Researcher: A leucine on one strand of our target, a WYL domain-containing protein from unclassified Chitinophagaceae, lies amid the site covered by a helical minibinder.

The target is: MHLEFSRMVQFSLLVKAGNRVREFNFRKLRNPGEEQLTVNVCDERGDRILFDMHKRDGNWRIAAAGLPPWITQSEEQIRSAVEQELTRW

The starting binder is: HLSFPEREALRDHNEHQRRKREQYEKIVAENGAPSPAQAAEDAKLLRPTPESLEFLRNRMREYAAALQ

The two are predicted to dock like this:
């Protein structure tokens, strides 16, 4: 159980994306009209990659183009981990 | 003596670190042991990172605001 004082929820997930374990960091507004997450992850060079995910037709989907393959190929793993994390709320 | 915001934020931070370790152990169980070089890189994720420290600071601010 956590306190319900914040309108923003933040969490991190480790996902093996490509040949590396990566930390994906998520922020979600608790009461937005649309379900969306802002996500960041560092690449091999240490640069942060930022993208959004939106829930459409009951599924969380990456809402950005031009992302590296190791992100896009991991979408199902990321979606599953996000859905599992959010059921805890 | 920690304040209420500090104590609660630290509890959340410690739980977050514990869950990251559990996630990592599951990845290793499912994918096999990493090479020594990869394990060294992974270990950086199991320590506090700039993102986890930002989370801790944000939670302290949220708990402090809730007292007002």
């Amino acid at each position: 159980m956590h306190l319900e004082f914040s309108r923003m929820v933040q969490f991190s997930l480790l996902v093996k994306a490509g040949n590396r374990v990566r930390e994906f960091n998520f922020r979600k507004l608790r009461n937005p009209g649309e379900e969306q997450l802002t996500v960041n992850v560092c690449d091999e060079r240490g640069d942060r990659i930022l993208f959004d995910m939106h829930k459409r037709d009951g599924n969380w989907r990456i809402a950005a183009a031009g992302l590296p393959p190791w992100i896009t190929q991991s979408e199902e793993q990321i979606r599953s981990a996000v859905e599992q994390e959010l059921t805890r709320w | 003596h920690l304040s209420f915001p500090e104590r609660e934020a630290l509890r959340d931070h410690n739980e977050h670190q514990r869950r990251k370790r559990e996630q990592y152990e599951k990845i290793v169980a499912e994918n096999g042991a990493p090479s020594p070089a990869q394990a060294a890189e992974d270990a950086k994720l199991l320590r506090p990172t700039p993102e986890s420290l930002e989370f801790l600071r944000n939670r302290m601010r949220e708990y402090a605001a809730a007292l007002q």

Modeller: That is target Leu14. The binder's first two helices meet it and nearby Val21, while the third reaches target Gln10 and Arg27. Every structure and outcome we discuss comes from computation, not from measurement.

Researcher: Each candidate is compared with the parent sequence, the best binder so far. What about R11Y with A66I? Binder Arg11 has no lasting contact, and Ala66 touches target Phe5.

Modeller: The pair is computed to be about neutral and is not kept. Tyr11 stays unengaged, Ile66 meets target Leu3, and other binder residues reach Phe5. Contacts with this loop seem to rearrange without benefit.

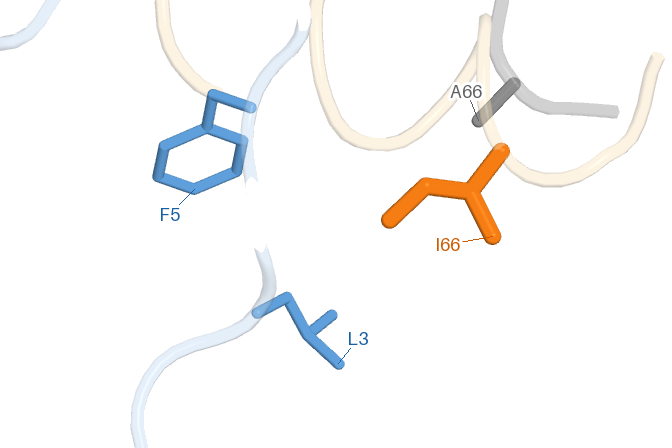
A66I near target Leu3 and Phe5, with the old side chain gray, the new one orange and target residues blue. Dashes in these pictures mark polar contacts in a single prediction; the text follows the consensus of the predictions, so the two can differ.

Researcher: And N58T with Y63W? Binder Asn58 hydrogen-bonds to target Gln10, and Tyr63 grazes target Leu3.

Modeller: That is computed to be unfavorable. Thr58 keeps the bond and Trp63 meets target Phe5, but binder Glu54 loses its salt bridge to target Arg27, which may be the cost.

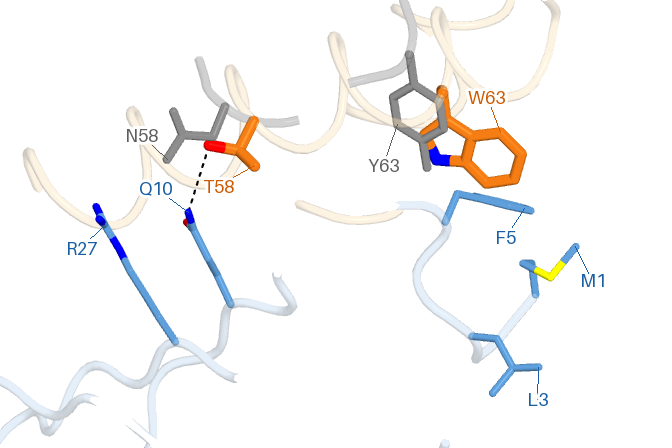
N58T and Y63W with target Leu3, Phe5, Gln10 and Arg27.

Researcher: Take K20E with L45Y. Binder Lys20 touches target Leu14 and pairs with Glu23; binder Leu45 rests against target Leu14, Val21 and Arg22.

Modeller: These swaps are computed to be strongly unfavorable, with no reliable placement for the binder. Glu20 might repel target Glu23, and tyrosine might crowd the space leucine filled.

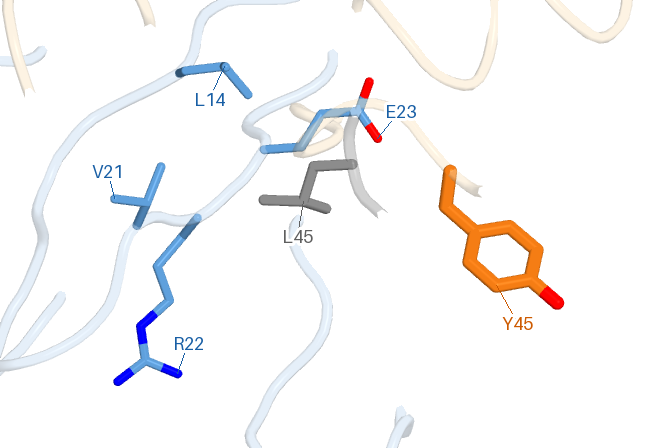
L45Y laid onto the parent's pose, beside target Leu14, Val21, Arg22 and Glu23.

Researcher: What of H16R with E62D? Binder His16 skims target Phe11 and Ser12, and Glu62 touches target Ser6.

Modeller: This candidate is computed to be favorable and becomes the parent sequence. Arg16 lies against target Phe11 and hydrogen-bonds to Ser12, while Asp62 bonds to target Ser6. Arginine's reach and aspartate's shorter chain may each position a polar group well, but their effects cannot be separated.

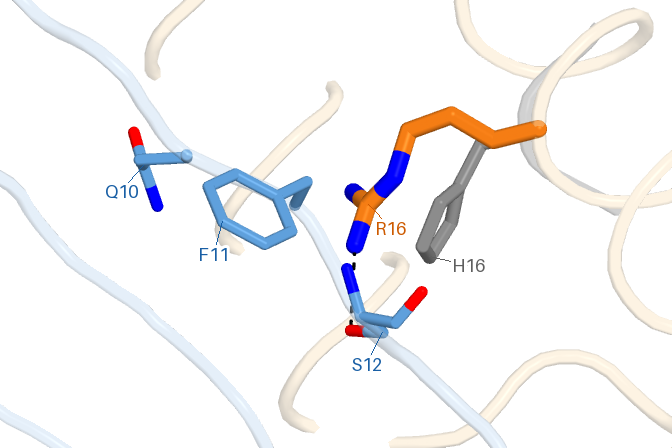
H16R beside target Gln10, Phe11 and Ser12.

Researcher: How about P50E with E54D? Binder Pro50 makes no regular contact, and Glu54 pairs with target Arg27.

Modeller: The change is computed to be neutral, so the parent stays. Glu50 finds no partner, while Asp54 keeps the salt bridge and bonds to target Gln10. Either acid seems to serve at 54.

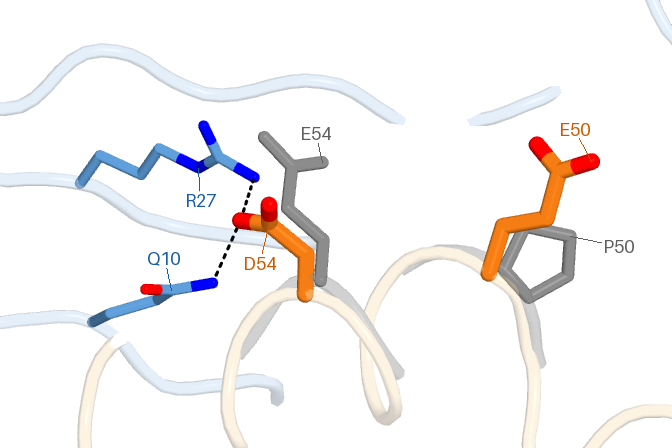
E54D and P50E with target Gln10 and Arg27.

Researcher: Suppose E54D comes with E51G. Besides Glu54's pairing, the parent has Glu51 touching target Asn25 and forming salt bridges with Arg27 and Arg48.

Modeller: The combination is computed to be very unfavorable. The binder moves, and neither new residue holds the target. Since E54D was tolerated before, suspicion falls on glycine, which removes the charge and can loosen a helix.

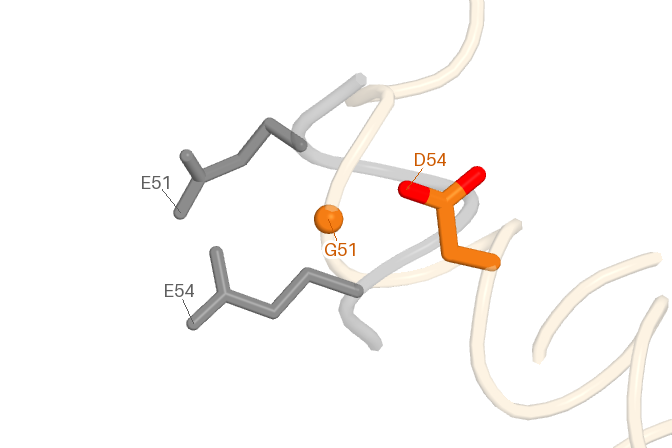
E51G and E54D, with the old binder laid onto the new pose.

Researcher: Consider Q23L with Y63W. Binder Gln23 touches target Leu13 and hydrogen-bonds to the Leu14 backbone; binder Tyr63 contacts target Leu3.

Modeller: Together they are computed to be unfavorable. Leu23 still meets target Leu13 but cannot make the backbone bond, and binder Arg16 loses its bond to target Ser12. Trp63 again meets target Phe5, and either swap could be responsible.

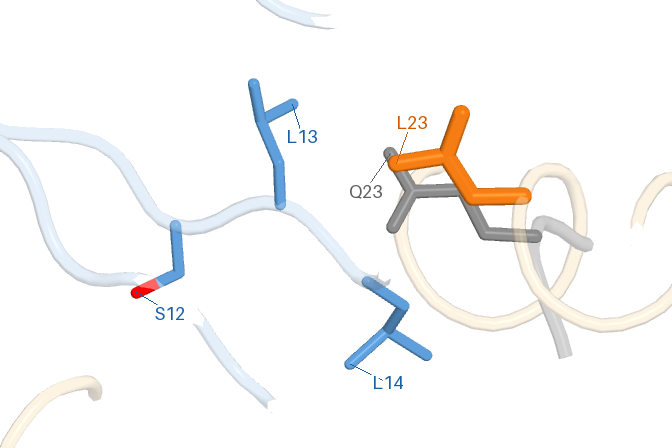
Q23L beside target Ser12, Leu13 and Leu14.

Researcher: And E51G with A66K? Binder Glu51 holds the target arginines, while Ala66 has no persistent contact in this parent.

Modeller: That comes out strongly unfavorable in the computation. Neither replacement engages, the binder is displaced, and its Arg16 leaves target Phe11 and Ser12. This repeat suggests that Glu51 helps position the whole binder.

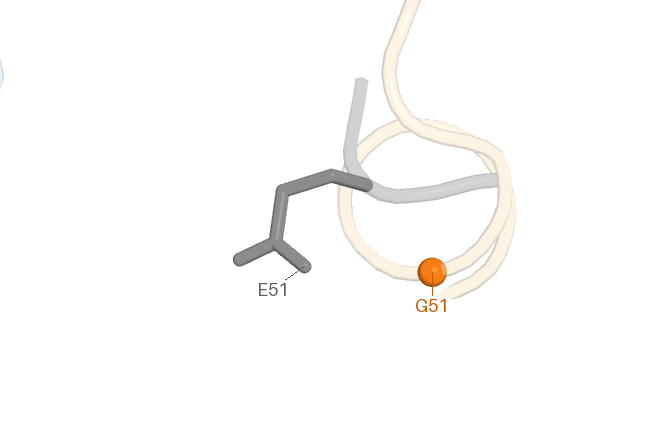
E51G, with the old binder laid onto the new pose.

Researcher: What happens with N31Y and R59L? Binder Asn31 touches target Lys16, and Arg59 touches target Leu3.

Modeller: They are computed to be heavily unfavorable. Tyr31 keeps its partner, but Leu59 has none, binder Arg16 disengages, and binder Leu45 leaves target Arg22. The local contacts do not explain such widespread losses.

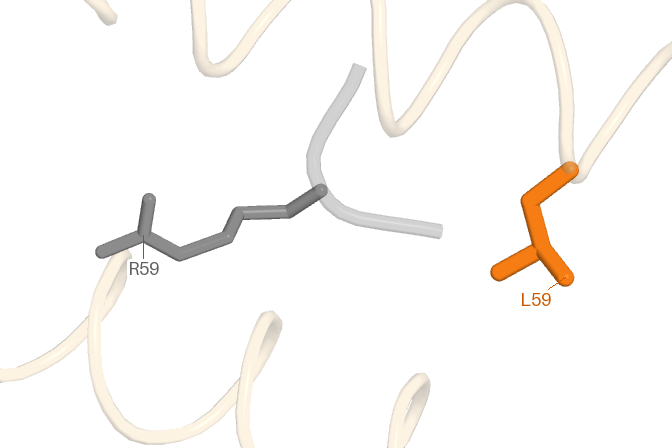
R59L, with the old binder laid onto the new pose.

Researcher: Take Q23F with Q38E. Binder Gln23 bonds to the target Leu14 backbone, and Gln38 lies against target Arg20.

Modeller: The effect is computed to be large and unfavorable. Phe23 contacts target Leu13 and Leu14 without that bond, and Glu38 only brushes target Asn19. The binder's links from Glu54 to Arg27 and Asn58 to Gln10 also vanish. A hydrophobic ring may be a poor substitute for the amide.

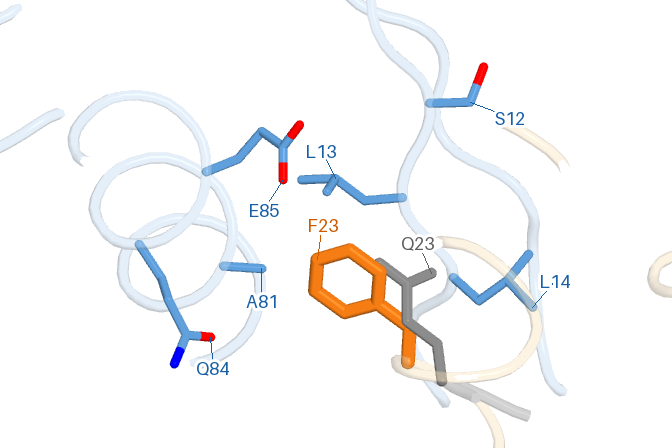
Q23F with target Ser12, Leu13, Leu14, Gln84 and Glu85.

Researcher: How do Q38I and L46Q fare? Binder Gln38 meets target Arg20, and Leu46 lightly touches target Leu14.

Modeller: They are computed to be severely unfavorable, and the binder's placement is uncertain. Leu46 might support the binder's own fold, but no contacts are available to explain the result.

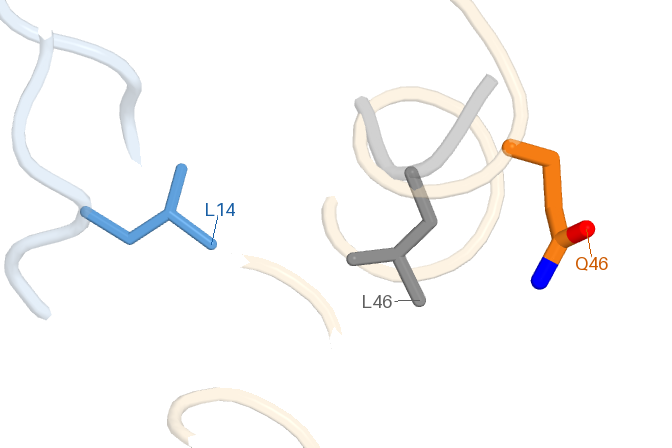
L46Q laid onto the parent's pose, near target Leu14.

Researcher: What about T49Y with F55T? Binder Thr49 grazes target Glu23, and Phe55 leans on target Gln10.

Modeller: This pair is computed to be highly unfavorable. The binder settles differently, with neither new side chain engaged. Threonine may be too small to replace the ring against Gln10, though tyrosine could also disturb the binder's loop.

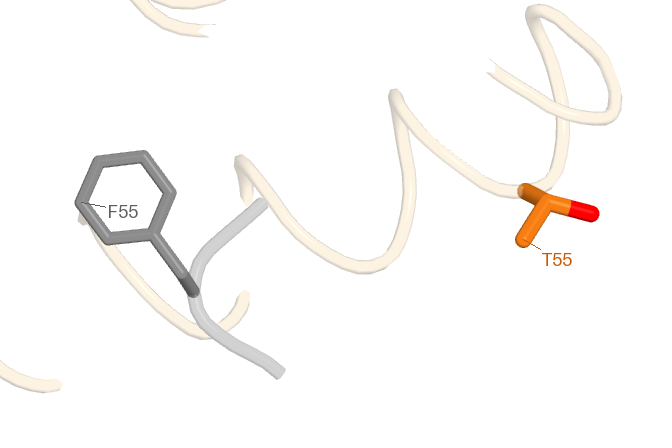
F55T, with the old binder laid onto the new pose.

Researcher: And Q23N with E51Y? Binder Gln23 bonds to the target Leu14 backbone, and Glu51 pairs with target Arg27 and Arg48.

Modeller: The candidate is computed to be strongly unfavorable. Asn23 preserves the backbone bond, but Tyr51 has no partner, and binder Glu54 and Phe55 lose theirs as the binder moves. The missing acid at 51 is the likelier cause.

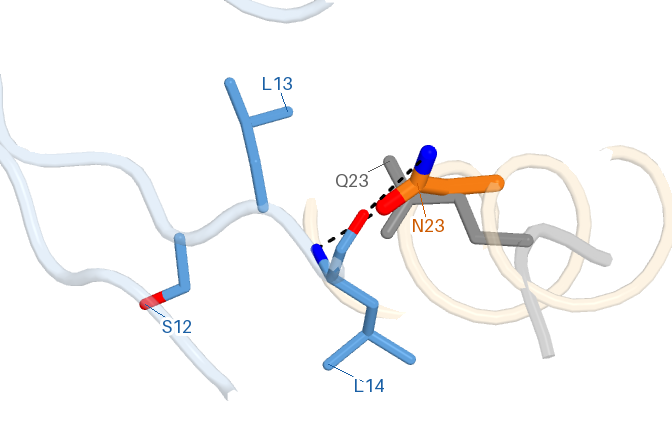
Q23N beside target Ser12, Leu13 and Leu14.

Researcher: Suppose L45Y comes with K20H. Binder Leu45 and Lys20 both touch target Leu14, and the lysine pairs with target Glu23.

Modeller: Those swaps are computed to be very unfavorable, leaving no trustworthy arrangement. Crowding by Tyr45 would fit both candidates that carry it, but both also remove Lys20.

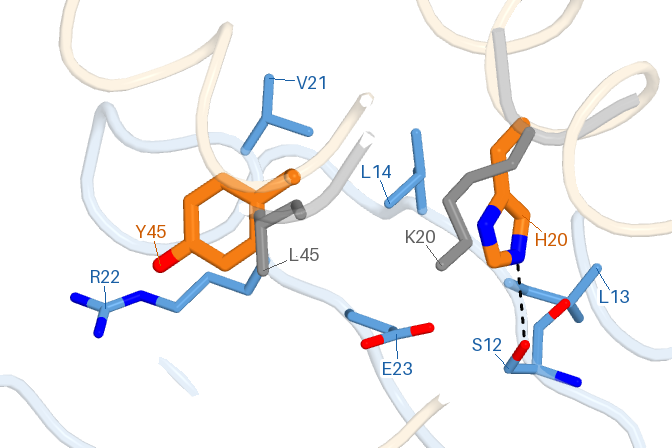
L45Y and K20H with target Leu14, Val21, Arg22 and Glu23.

Researcher: Consider R16Y with D62E. Binder Arg16 touches target Phe11 and bonds to Ser12; binder Asp62 bonds to target Ser6.

Modeller: The exchange is computed to be roughly neutral and is not carried forward. Tyr16 and Glu62 keep those interactions. Position 16 seems to accept different large side chains that can hydrogen-bond.

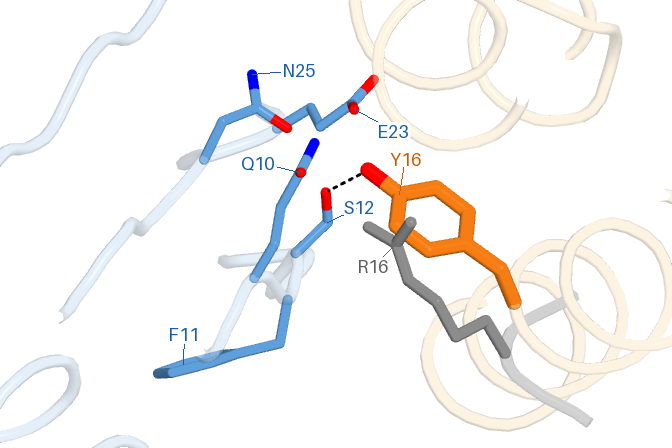
R16Y with target Gln10, Phe11 and Ser12.

Researcher: What of E41L with Y63E? Binder Glu41 forms a salt bridge with target Arg20, and Tyr63 touches target Leu3.

Modeller: The outcome is computed to be sharply unfavorable. Leu41 touches Arg20 without pairing charges, Glu63 disengages, and the binder repositions. Losing either the salt bridge or the aromatic contact could be responsible.

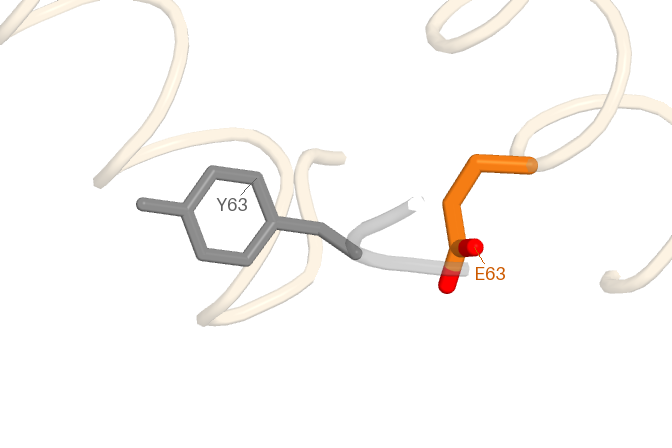
Y63E, with the old binder laid onto the new pose.

Researcher: How about E51K with N58E? Binder Glu51 pairs with target Arg27 and Arg48, and Asn58 bonds to target Gln10.

Modeller: That is computed to be strongly unfavorable. The binder moves and both positions lose contact. Lysine probably repels the arginines, although glycine and tyrosine suggest that simply removing the acid is costly.

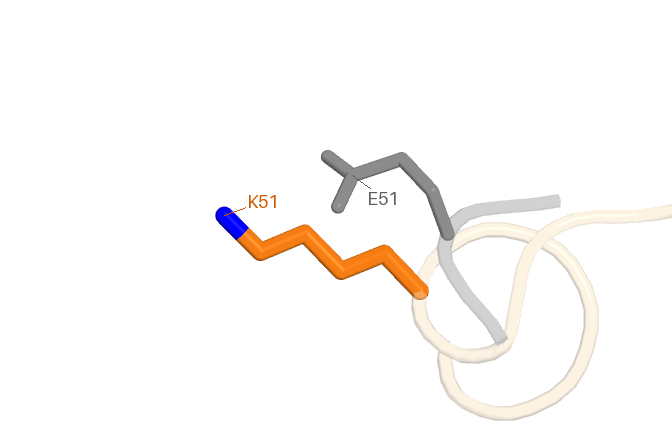
E51K, with the old binder laid onto the new pose.

Researcher: And S52D with F55W? Binder Ser52 has no regular partner, and Phe55 rests against target Gln10.

Modeller: These are computed to be favorable, giving a new parent sequence. Trp55 keeps the contact and adds a hydrogen bond to the Gln10 backbone, something phenylalanine's ring cannot do. Binder Thr49 now bonds to target Glu23. These gains may outweigh Asp52 sitting near that same acid and the lost salt bridges from binder Lys20 to Glu23 and Arg19 to Glu85. Neither swap is seen alone.

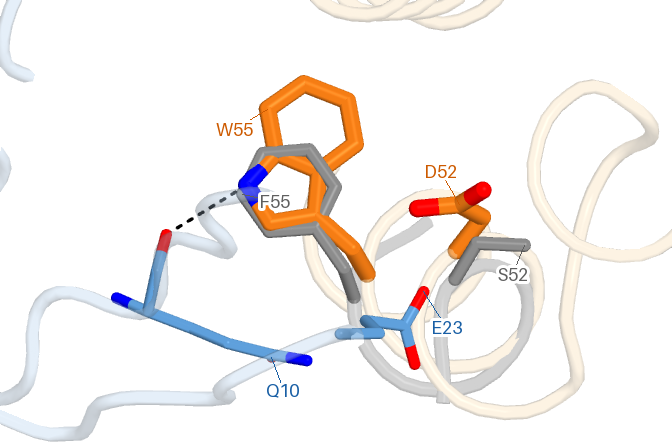
F55W and S52D with target Gln10 and Glu23.

Researcher: Which design is best overall?

Modeller: That one, carrying H16R, S52D, F55W and E62D. It is computed to be far more favorable than the start, with a confidently predicted interface.

Its sequence is: HLSFPEREALRDHNERQRRKREQYEKIVAENGAPSPAQAAEDAKLLRPTPEDLEWLRNRMRDYAAALQ

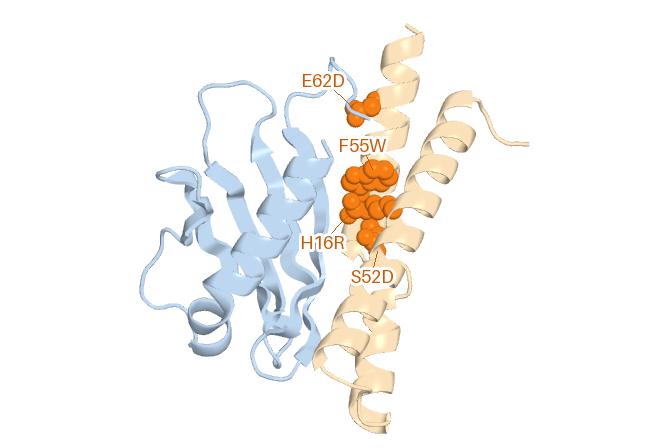
The final complex, with the target pale blue, the binder pale orange and side chains that differ from the start as orange spheres.

Researcher: So what does this target want from a binder?

Modeller: The predictions favor acids at binder positions 51 and 54, facing target Arg27. Glu51 has the strongest support, and in the final model it also bonds to target Gln10 and Asn40. They favor an aromatic at 55 against target Gln10, with tryptophan reaching its backbone, an amide at 23 for the target Leu14 backbone, and arginine or tyrosine at 16 for target Ser12. Binder Tyr24, Ile27 and Leu45 cover the hydrophobic patch around target Leu14 and Val21, though the first two are never varied.

Since the swaps come in pairs, the cautions are inferences. The predictions favor keeping Lys20 with Leu45, and Tyr63 near target Leu3, while avoiding hydrophobic replacements at 23, a small residue at 55 and, above all, loss of the acid at 51.